# Fitting a minibinder to the Spo0A C-terminal domain

This site poses a problem of mixed chemistry. Valine, isoleucine, proline and tyrosine side chains lie among charges and polar groups, so a binder has to cover nonpolar surface while offering its polar neighbours something in return for the water they lose. The target is a Desulfosporosinus protein containing the C-terminal domain of the sporulation initiation factor Spo0A, and the binder is a helical protein of 80 residues. All structures and effects on binding here come from computer predictions, not laboratory tests.

Target sequence: MEKLDQFDLEVINALRELEIPVHLRGYEYIKTTMKVIKSNPKAIQRVIKLYETIAEMEDTTPSRVERGIRHALESAESDFLTQKKVLGTDRKLTNSEFLATLAEVVRVKLAGVA

Starting binder: HLSPAEYFKGNAEDAEKFVKKQDDEEMLEFALSFAEEMMKQVKEALKKSSGKERKKLEEVYKKFEKVYKEAEEKLKKIRQ

This is the structural model for those sequences.
């Protein structure tokens, strides 16, 4: 996984704009989760299985994946105007809502539709 | 396109398998919290349902109740 495709790059750009701290384990969990969703868009529909998959890939537990992602989202330093610009909403999102929303936003951007 | 009952049924089946294999307090607490949240969401879906969909959602609610109870019982044993 040394090469990043355009989807991966847009995910990283979005996380940077949202000011999610790069040193948190949740930052890495989000990136890994987005790669899984990229390959299997329906993965977001099976929440425990998705966390189990990430936990195996990251040598951790599903509980720690969930908490890590939640903590990373809570640690975002961007304001809600920025969140609305990047994600299309300023309300607080659960982990799964965030991941699904981010995947949709990135796919729309890559399709050339603003 | 999954109906609400199909979505919740899949997640309930996953949760049943998950809690059954767990003997760790952290993982059992995760299962308990997940089942509780899913029961809240199923209740909201029940308000909008009728007919076969409603009956399926009622069955799924019971599956999450079983997950909740199994996690709770296992946690009690650990905390004795």

Each mutant is made from the best design so far, called the parent, and is compared with it. Changes are always in the binder.

## The first helix and the loop before it

Problem: In the first helix, Gly10 just grazes the target's Arg46, while Asp14 forms salt bridges with the target's Arg46 and Lys49. Does changing glycine 10 to tryptophan and aspartate 14 to tryptophan weaken predicted binding?

Solution: Yes, severely. The mutant cannot be placed on the target with confidence, so its contacts are unknown. Added bulk and the loss of a complementary charge are both plausible causes.

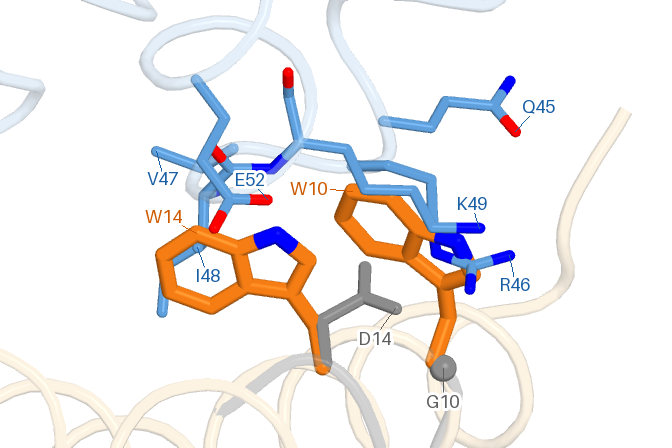
Glycine 10 to tryptophan and aspartate 14 to tryptophan, overlaid on the parent's pose, with old side chains gray, new ones orange and target residues, including Arg46 and Lys49, blue. Dashes in these pictures mark polar contacts in a single prediction; the description keeps to bonds found in a majority of the models.

Problem: Leu2, in the opening loop, rests on the target's Gln45, and Asn11 hydrogen-bonds to the target backbone at Gln45 and Val47. What happens to binding on changing leucine 2 to phenylalanine and asparagine 11 to glutamate?

Solution: It is predicted to fall sharply. Phe2 finds no lasting partner. Glu11 lies against the target's Arg46 and Val47 but keeps only the backbone bond to Val47. An amide can donate hydrogen bonds and a carboxylate cannot, which may matter here, although either change could be responsible.

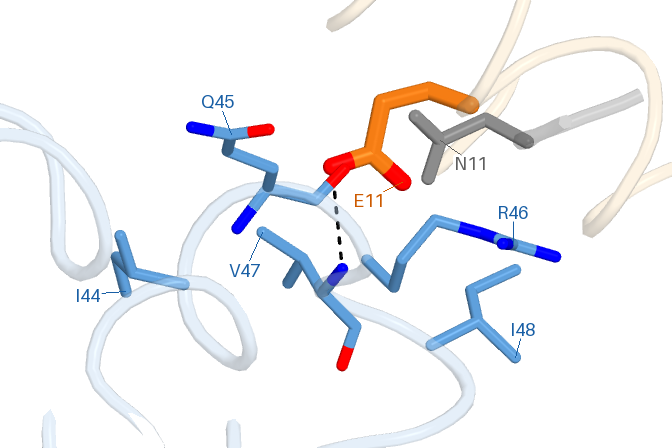
Asparagine 11 to glutamate, beside the target's Ile44 through Ile48.

Problem: Phe18 lies against the target's Ile48 and Glu52. How does phenylalanine 18 to histidine affect affinity?

Solution: The prediction is that it lowers it. His18 touches only Ile48. Along the same helix, the binder's Tyr7 trades the target's Gln45 for Ile44 and Ser96, and its Asp14 loses the bridge to Arg46. A polar ring is probably a poorer neighbour for isoleucine than a hydrocarbon is.

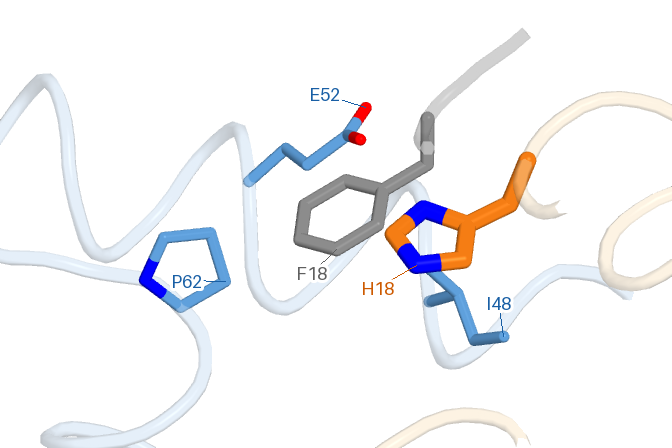
Phenylalanine 18 to histidine, with the target's Ile48, Glu52 and Pro62.

## Along the second helix

Problem: Gln41, in the second helix, has no consistent contact with the target. Is glutamine 41 to methionine predicted to strengthen or weaken binding?

Solution: It is predicted to strengthen it, and this mutant becomes the parent. Met41 settles against the target's Thr94 and Glu97. The binder's Met38 also reaches the target's Val47, and its Glu37 bonds to the target backbone at Asn95. The gain likely comes from a flexible, uncharged side chain extending the interface onto this patch.

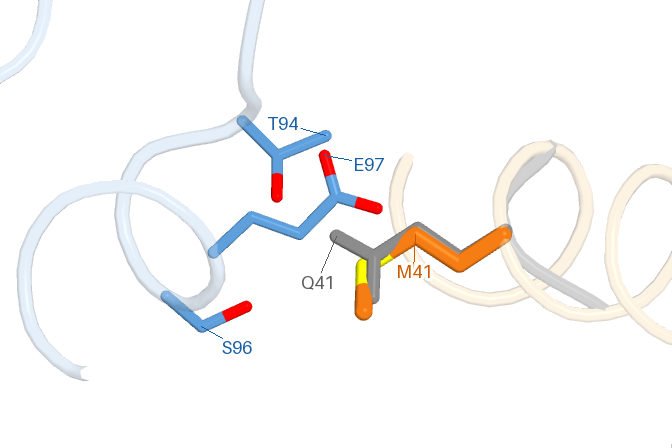
Glutamine 41 to methionine, with the earlier binder overlaid on the new pose beside the target's Thr94, Ser96 and Glu97.

Problem: Ser33 only brushes the target's Glu66, and Lys40 has no steady partner. Would a mutant with serine 33 to arginine and lysine 40 to glutamate outdo the parent?

Solution: Yes, according to the prediction, and both changes carry forward. Arg33 forms a salt bridge with the target's Glu66, though it also approaches the like charge of Arg70. Glu40 makes no stable contact. The bridge is an appealing explanation, but neither change is tested alone.

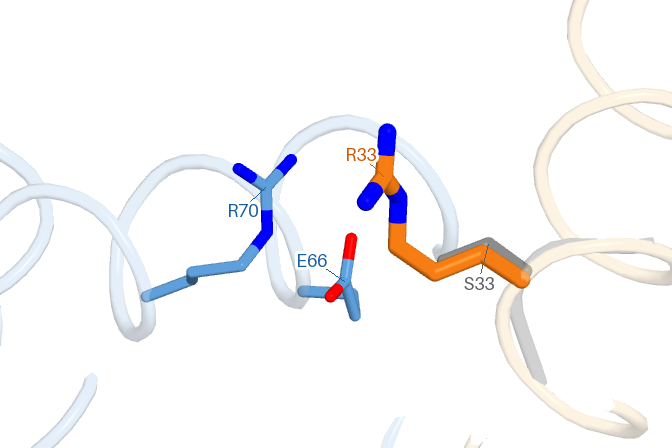
Serine 33 to arginine, near the target's Glu66 and Arg70.

Problem: Met41 sits on the target's Thr94 and Glu97. Is the methionine 41 to arginine mutant a poorer binder than the parent?

Solution: Yes, it is predicted to be poorer. Arg41 merely skims the target's Ser96 and Glu97, and the binder's Met38 leaves the target's Val47. A nearby glutamate does not guarantee a salt bridge, and this long, charged side chain seems unable to nestle against Thr94.

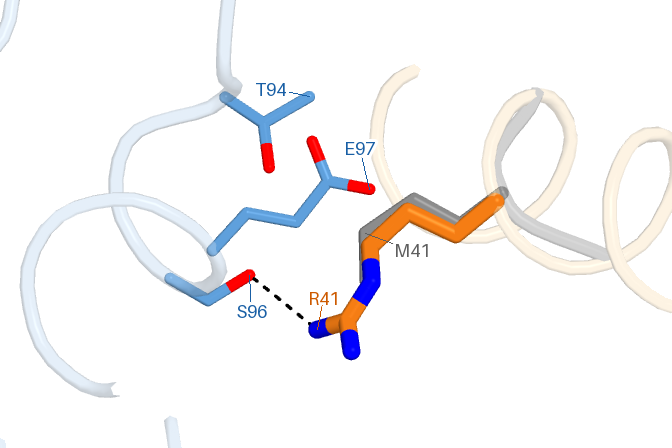
Methionine 41 to arginine, with the target's Thr94, Ser96 and Glu97.

Problem: Phe30 is surrounded by the target's Ile48, Tyr51, Pro62, Ser63 and Glu66. Does phenylalanine 30 to tryptophan weaken binding?

Solution: Yes, the predicted loss is large. Trp30 touches the same residues, so the contacts do not explain it. One possibility is that the hollow suits a plain phenyl ring and takes the larger indole only with strain.

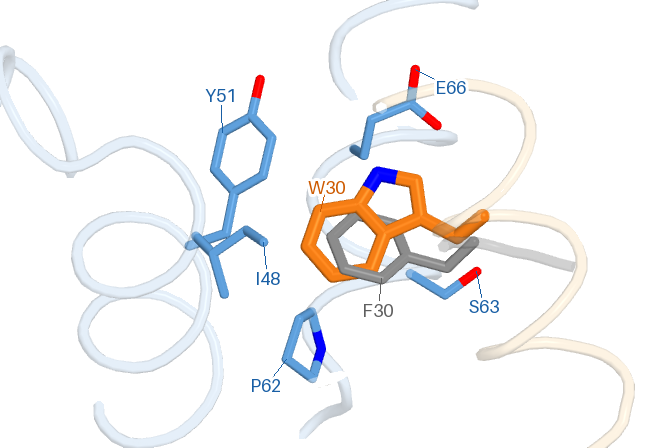
Phenylalanine 30 to tryptophan, among the target's Ile48, Tyr51, Pro62, Ser63 and Glu66.

Problem: Tyr7 leans on the target's Gln45, and Phe34 covers the target's Val47 and Ile48. What happens to binding with tyrosine 7 to histidine and phenylalanine 34 to tyrosine?

Solution: It is expected to drop steeply. Both new rings keep the old partners, but elsewhere the binder's Glu26, Phe30 and Met38 lose contacts with the target's Thr61, Ile48 and Val47, respectively. A hydroxyl added near nonpolar surface may unsettle the fit, though His7 could share the blame.

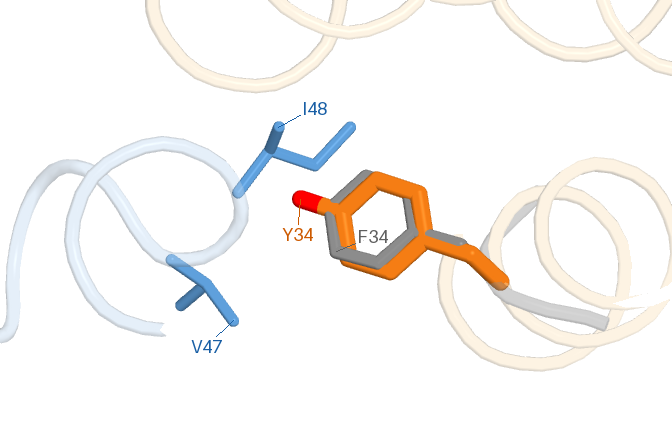
Phenylalanine 34 to tyrosine, against the target's Val47 and Ile48.

## Around the binding face

Problem: In the current parent, Phe18 contacts the target's Ile48, and Arg33 pairs with the target's Glu66 close to Arg70. How do phenylalanine 18 to tyrosine and arginine 33 to lysine affect affinity?

Solution: They lower predicted affinity. Tyr18 still meets Ile48, whereas Lys33 gives up the salt bridge and lies against the positive Arg70. Repulsion without a compensating partner is a plausible cost, as is a more polar ring at position 18.

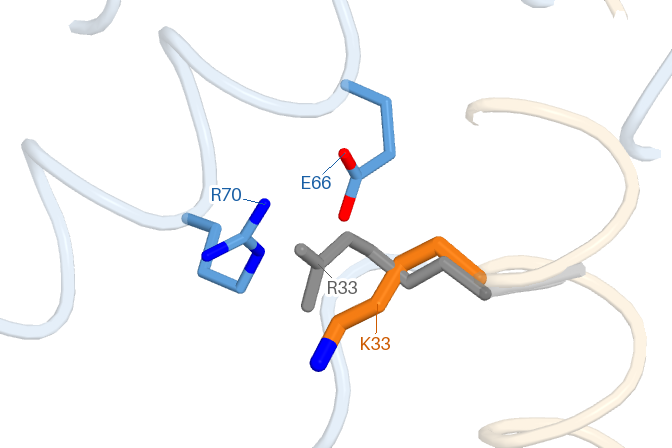
Arginine 33 to lysine, with the target's Glu66 and Arg70.

Problem: Neither Glu13, in the first helix, nor the binder's Lys66, in the third, holds a contact with the target. Are glutamate 13 to aspartate and lysine 66 to alanine predicted to strengthen or weaken binding?

Solution: Neither; predicted binding stays about the same, and the parent is kept. The replacements also stay clear of the target, which probably explains their small effect.

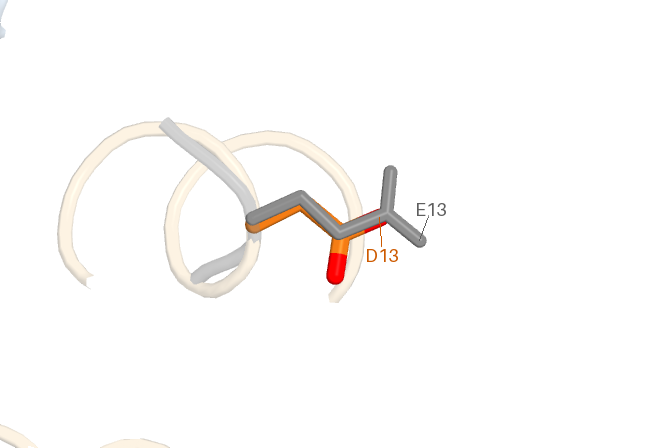
Glutamate 13 to aspartate, with no target residue near enough to draw.

Problem: Tyr7 rests on the target's Gln45, while Val42 in the second helix has no regular contact. Would tyrosine 7 to phenylalanine together with valine 42 to serine beat the parent?

Solution: Probably not; its predicted binding falls short. Phe7 moves to the target's Ile44, and Ser42 remains out of contact. The binder's Asn11 gains backbone bonds, but its Glu26, Met27 and Met38 lose their hold on the target's Arg64, Thr61 and Val47. The missing hydroxyl may let the binder slide, or serine may support the helix less well than the original residue did.

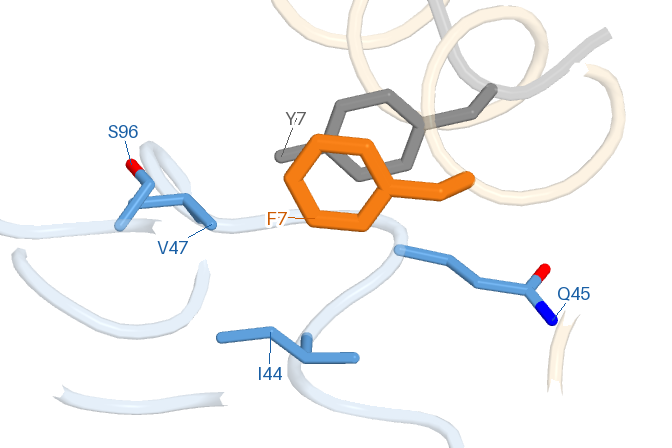
Tyrosine 7 to phenylalanine, near the target's Ile44, Gln45, Val47 and Ser96.

Problem: Asn11 bonds to the target backbone at Gln45 and Val47. Glu26 hydrogen-bonds to the target's Thr61, touches Ser63 and bridges to Arg64. Is a mutant with asparagine 11 to glutamine and glutamate 26 to glutamine a poorer binder?

Solution: Yes, in the prediction it is. Gln11 keeps both backbone bonds and adds one to the target's Ile44, but Gln26 is left grazing Ser63. The binder's Phe30 also leaves the target's Ile48. Losing the negative charge may outweigh the new bond, or the longer amide may nudge the binder out of place.

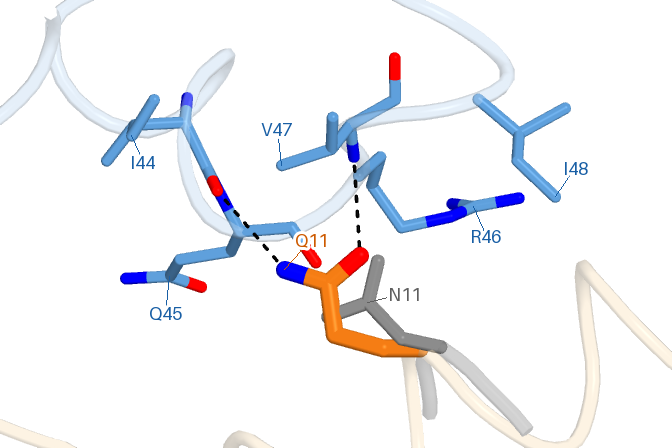
Asparagine 11 to glutamine, along the target's Ile44 through Ile48.

Problem: Leu2 touches the target's Gln45, and Met38 touches the target's Val47. Do leucine 2 to tyrosine and methionine 38 to glutamate weaken binding?

Solution: Yes, greatly, by the prediction. Neither new residue holds a contact. The binder's Asn11 also loses its bond to the target's Gln45, and its Met41 leaves Thr94. A carboxylate is likely a poor match for valine, but an aromatic ring at position 2 has now failed to engage in both mutants that carry one.

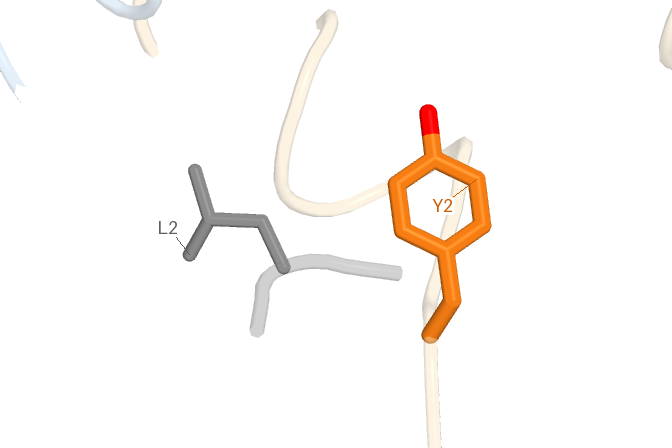
Leucine 2 to tyrosine, with the parent overlaid on the new pose and no target residue within drawing range.

Problem: Leu2 contacts the target's Gln45, and Lys9 in the first helix has no steady partner. What happens to binding with leucine 2 to isoleucine and lysine 9 to glutamine?

Solution: It is predicted to stay put, so the parent stands. Ile2 keeps the Gln45 contact, and Gln9 makes none. A branched hydrocarbon of the same size apparently does leucine's job.

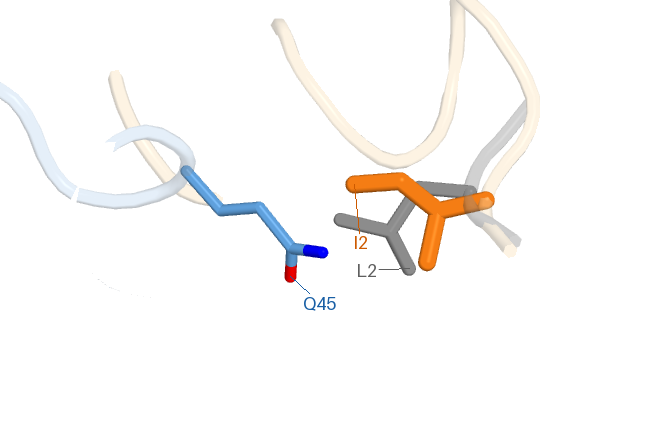
Leucine 2 to isoleucine, beside the target's Gln45.

## Across both helices and the loop

Problem: Asp14 forms a salt bridge with the target's Arg46, and Met41 lies on the target's Thr94 and Glu97. How do aspartate 14 to tryptophan and methionine 41 to arginine affect affinity?

Solution: Predicted affinity drops a long way. The binder shifts on the target, with Trp14 against Ile48 and Lys49, and Arg41 now bridging to Glu97. Since Arg41 alone costs less, Trp14 probably adds to the damage by replacing a charge pair with bulk.

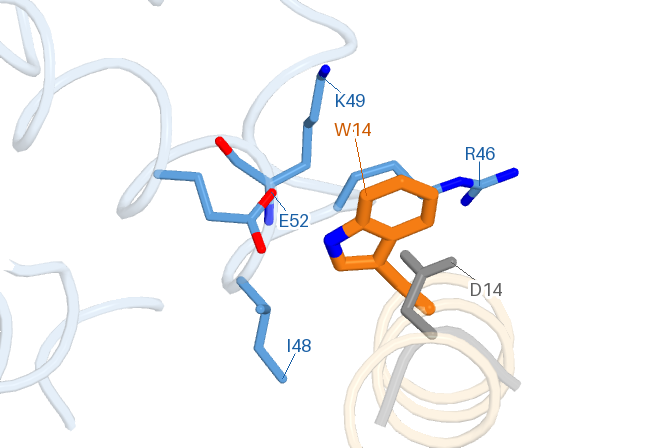
Aspartate 14 to tryptophan, with the target's Arg46, Ile48, Lys49 and Glu52.

Problem: Phe30 fills the hollow formed by the target's Ile48, Tyr51, Pro62, Ser63 and Glu66, and Met41 meets the target's Thr94 and Glu97. Are phenylalanine 30 to tyrosine and methionine 41 to phenylalanine predicted to strengthen or weaken binding?

Solution: They are predicted to weaken it markedly. Tyr30 loses Ile48, and Phe41 trades Thr94 for Ser96. The binder's Glu26 also loses its bridge to the target's Arg64. As with tryptophan, a larger and more polar ring may fit badly at position 30, but the rigid ring at 41 could contribute too.

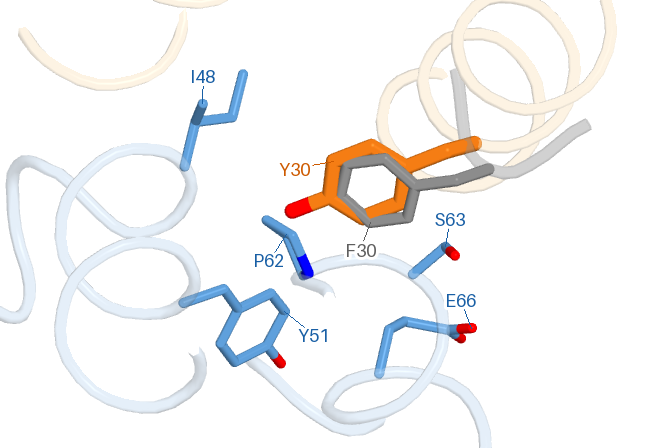
Phenylalanine 30 to tyrosine, with the target's Ile48, Tyr51, Pro62, Ser63 and Glu66.

Problem: Asn11 holds the target backbone at Gln45 and Val47, while Glu26 engages the target's Thr61, Ser63 and Arg64. Would asparagine 11 to proline with glutamate 26 to aspartate bind better than the parent?

Solution: No, it is predicted to fall far short. Pro11 hardly reaches the target's Gln45 and Arg46. Asp26 switches to a backbone hydrogen bond with Ser63 and a salt bridge with Arg67. Proline cannot donate hydrogen bonds and tends to disrupt helices, making it the likelier culprit, though it is not tested alone.

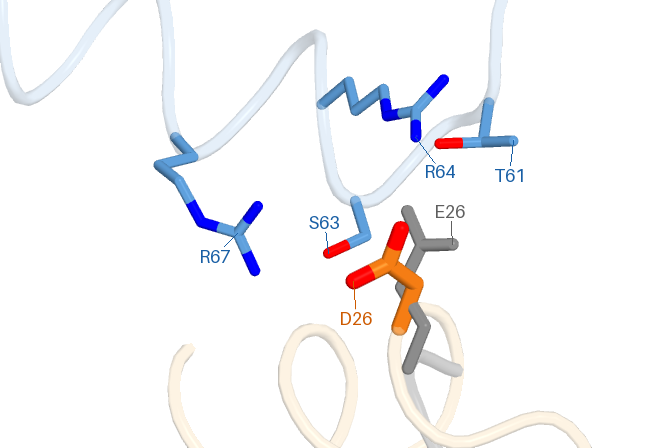
Glutamate 26 to aspartate, near the target's Thr61, Ser63, Arg64 and Arg67.

Problem: Leu2 rests on the target's Gln45. Is the mutant with only leucine 2 to isoleucine a poorer binder than the parent?

Solution: No, it is predicted to be equivalent, and the parent is retained. Ile2 again touches Gln45, suggesting that this contact does not depend on where the side chain branches.

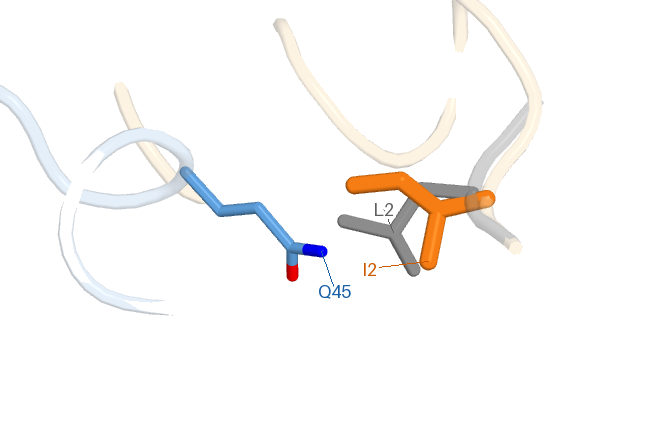
Leucine 2 to isoleucine as a single change, next to the target's Gln45.

Problem: Phe18 touches the target's Ile48, and Met41 lies against the target's Thr94 and Glu97. Do phenylalanine 18 to valine and methionine 41 to asparagine weaken binding?

Solution: No, they are predicted to strengthen it, and both are kept. Val18 still reaches Ile48. Asn41 retains methionine's partners and adds hydrogen bonds to Thr94 and Ser96, while the binder's Glu37 bonds to the target's Asn95 and Ser96. At the other end, the binder's Glu26 loses the target's Arg64, and its Met27 leaves Thr61 and Ser63. The short amide may place its polar groups where the longer glutamine could not, but valine may share the credit.

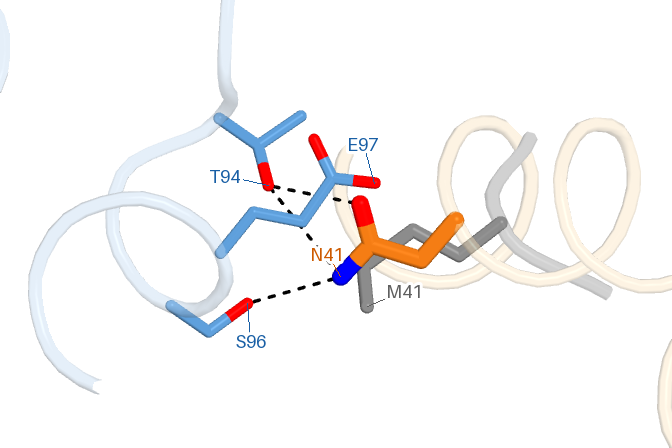
Methionine 41 to asparagine, with the target's Thr94, Ser96 and Glu97.

## The whole interface

This last mutant is the best design overall, with a confidently modelled interface and far better predicted binding than the start. It carries phenylalanine 18 to valine, serine 33 to arginine, lysine 40 to glutamate and glutamine 41 to asparagine.

Final binder: HLSPAEYFKGNAEDAEKVVKKQDDEEMLEFALRFAEEMMENVKEALKKSSGKERKKLEEVYKKFEKVYKEAEEKLKKIRQ

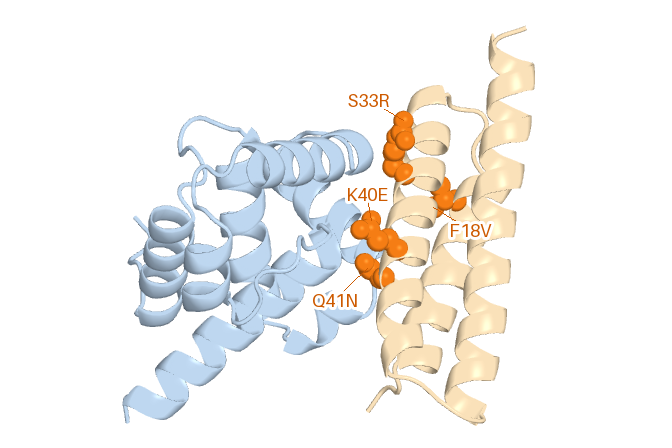
The final complex, with the target pale blue, the binder pale orange and the side chains that differ from the start shown as orange spheres.

The predictions favor a nonpolar centre, with the binder's Phe30 in the hollow beside the target's Tyr51 and Pro62, and its Phe34 over Val47 and Ile48. Binder position 18 seems to need a hydrocarbon beside Ile48, and valine is enough.

Around that centre, they favor Asn11 for the target backbone, Asp14 for the target's Arg46, and Glu26 for the target's Thr61 and Ser63. The binder's Tyr7 and a leucine or isoleucine at position 2 cover the target's Gln45. At the target's Thr94 to Glu97, they favor an uncharged side chain at binder position 41, either methionine or, alongside Val18, asparagine supported by Glu37. In the final model, the binder's Glu40 also touches Thr94 and its Glu44 bridges to Arg91. The role of the binder's Arg33 is less certain, since its bridge to the target's Glu66 is absent there.

The clearest things to avoid, each predicted to weaken binding alone, are tryptophan at 30, histidine at 18 and arginine at 41. Paired changes also cast suspicion on tyrosine at 30 or 34, aromatic rings at 2, tryptophan at 14, proline at 11 and glutamate at 38.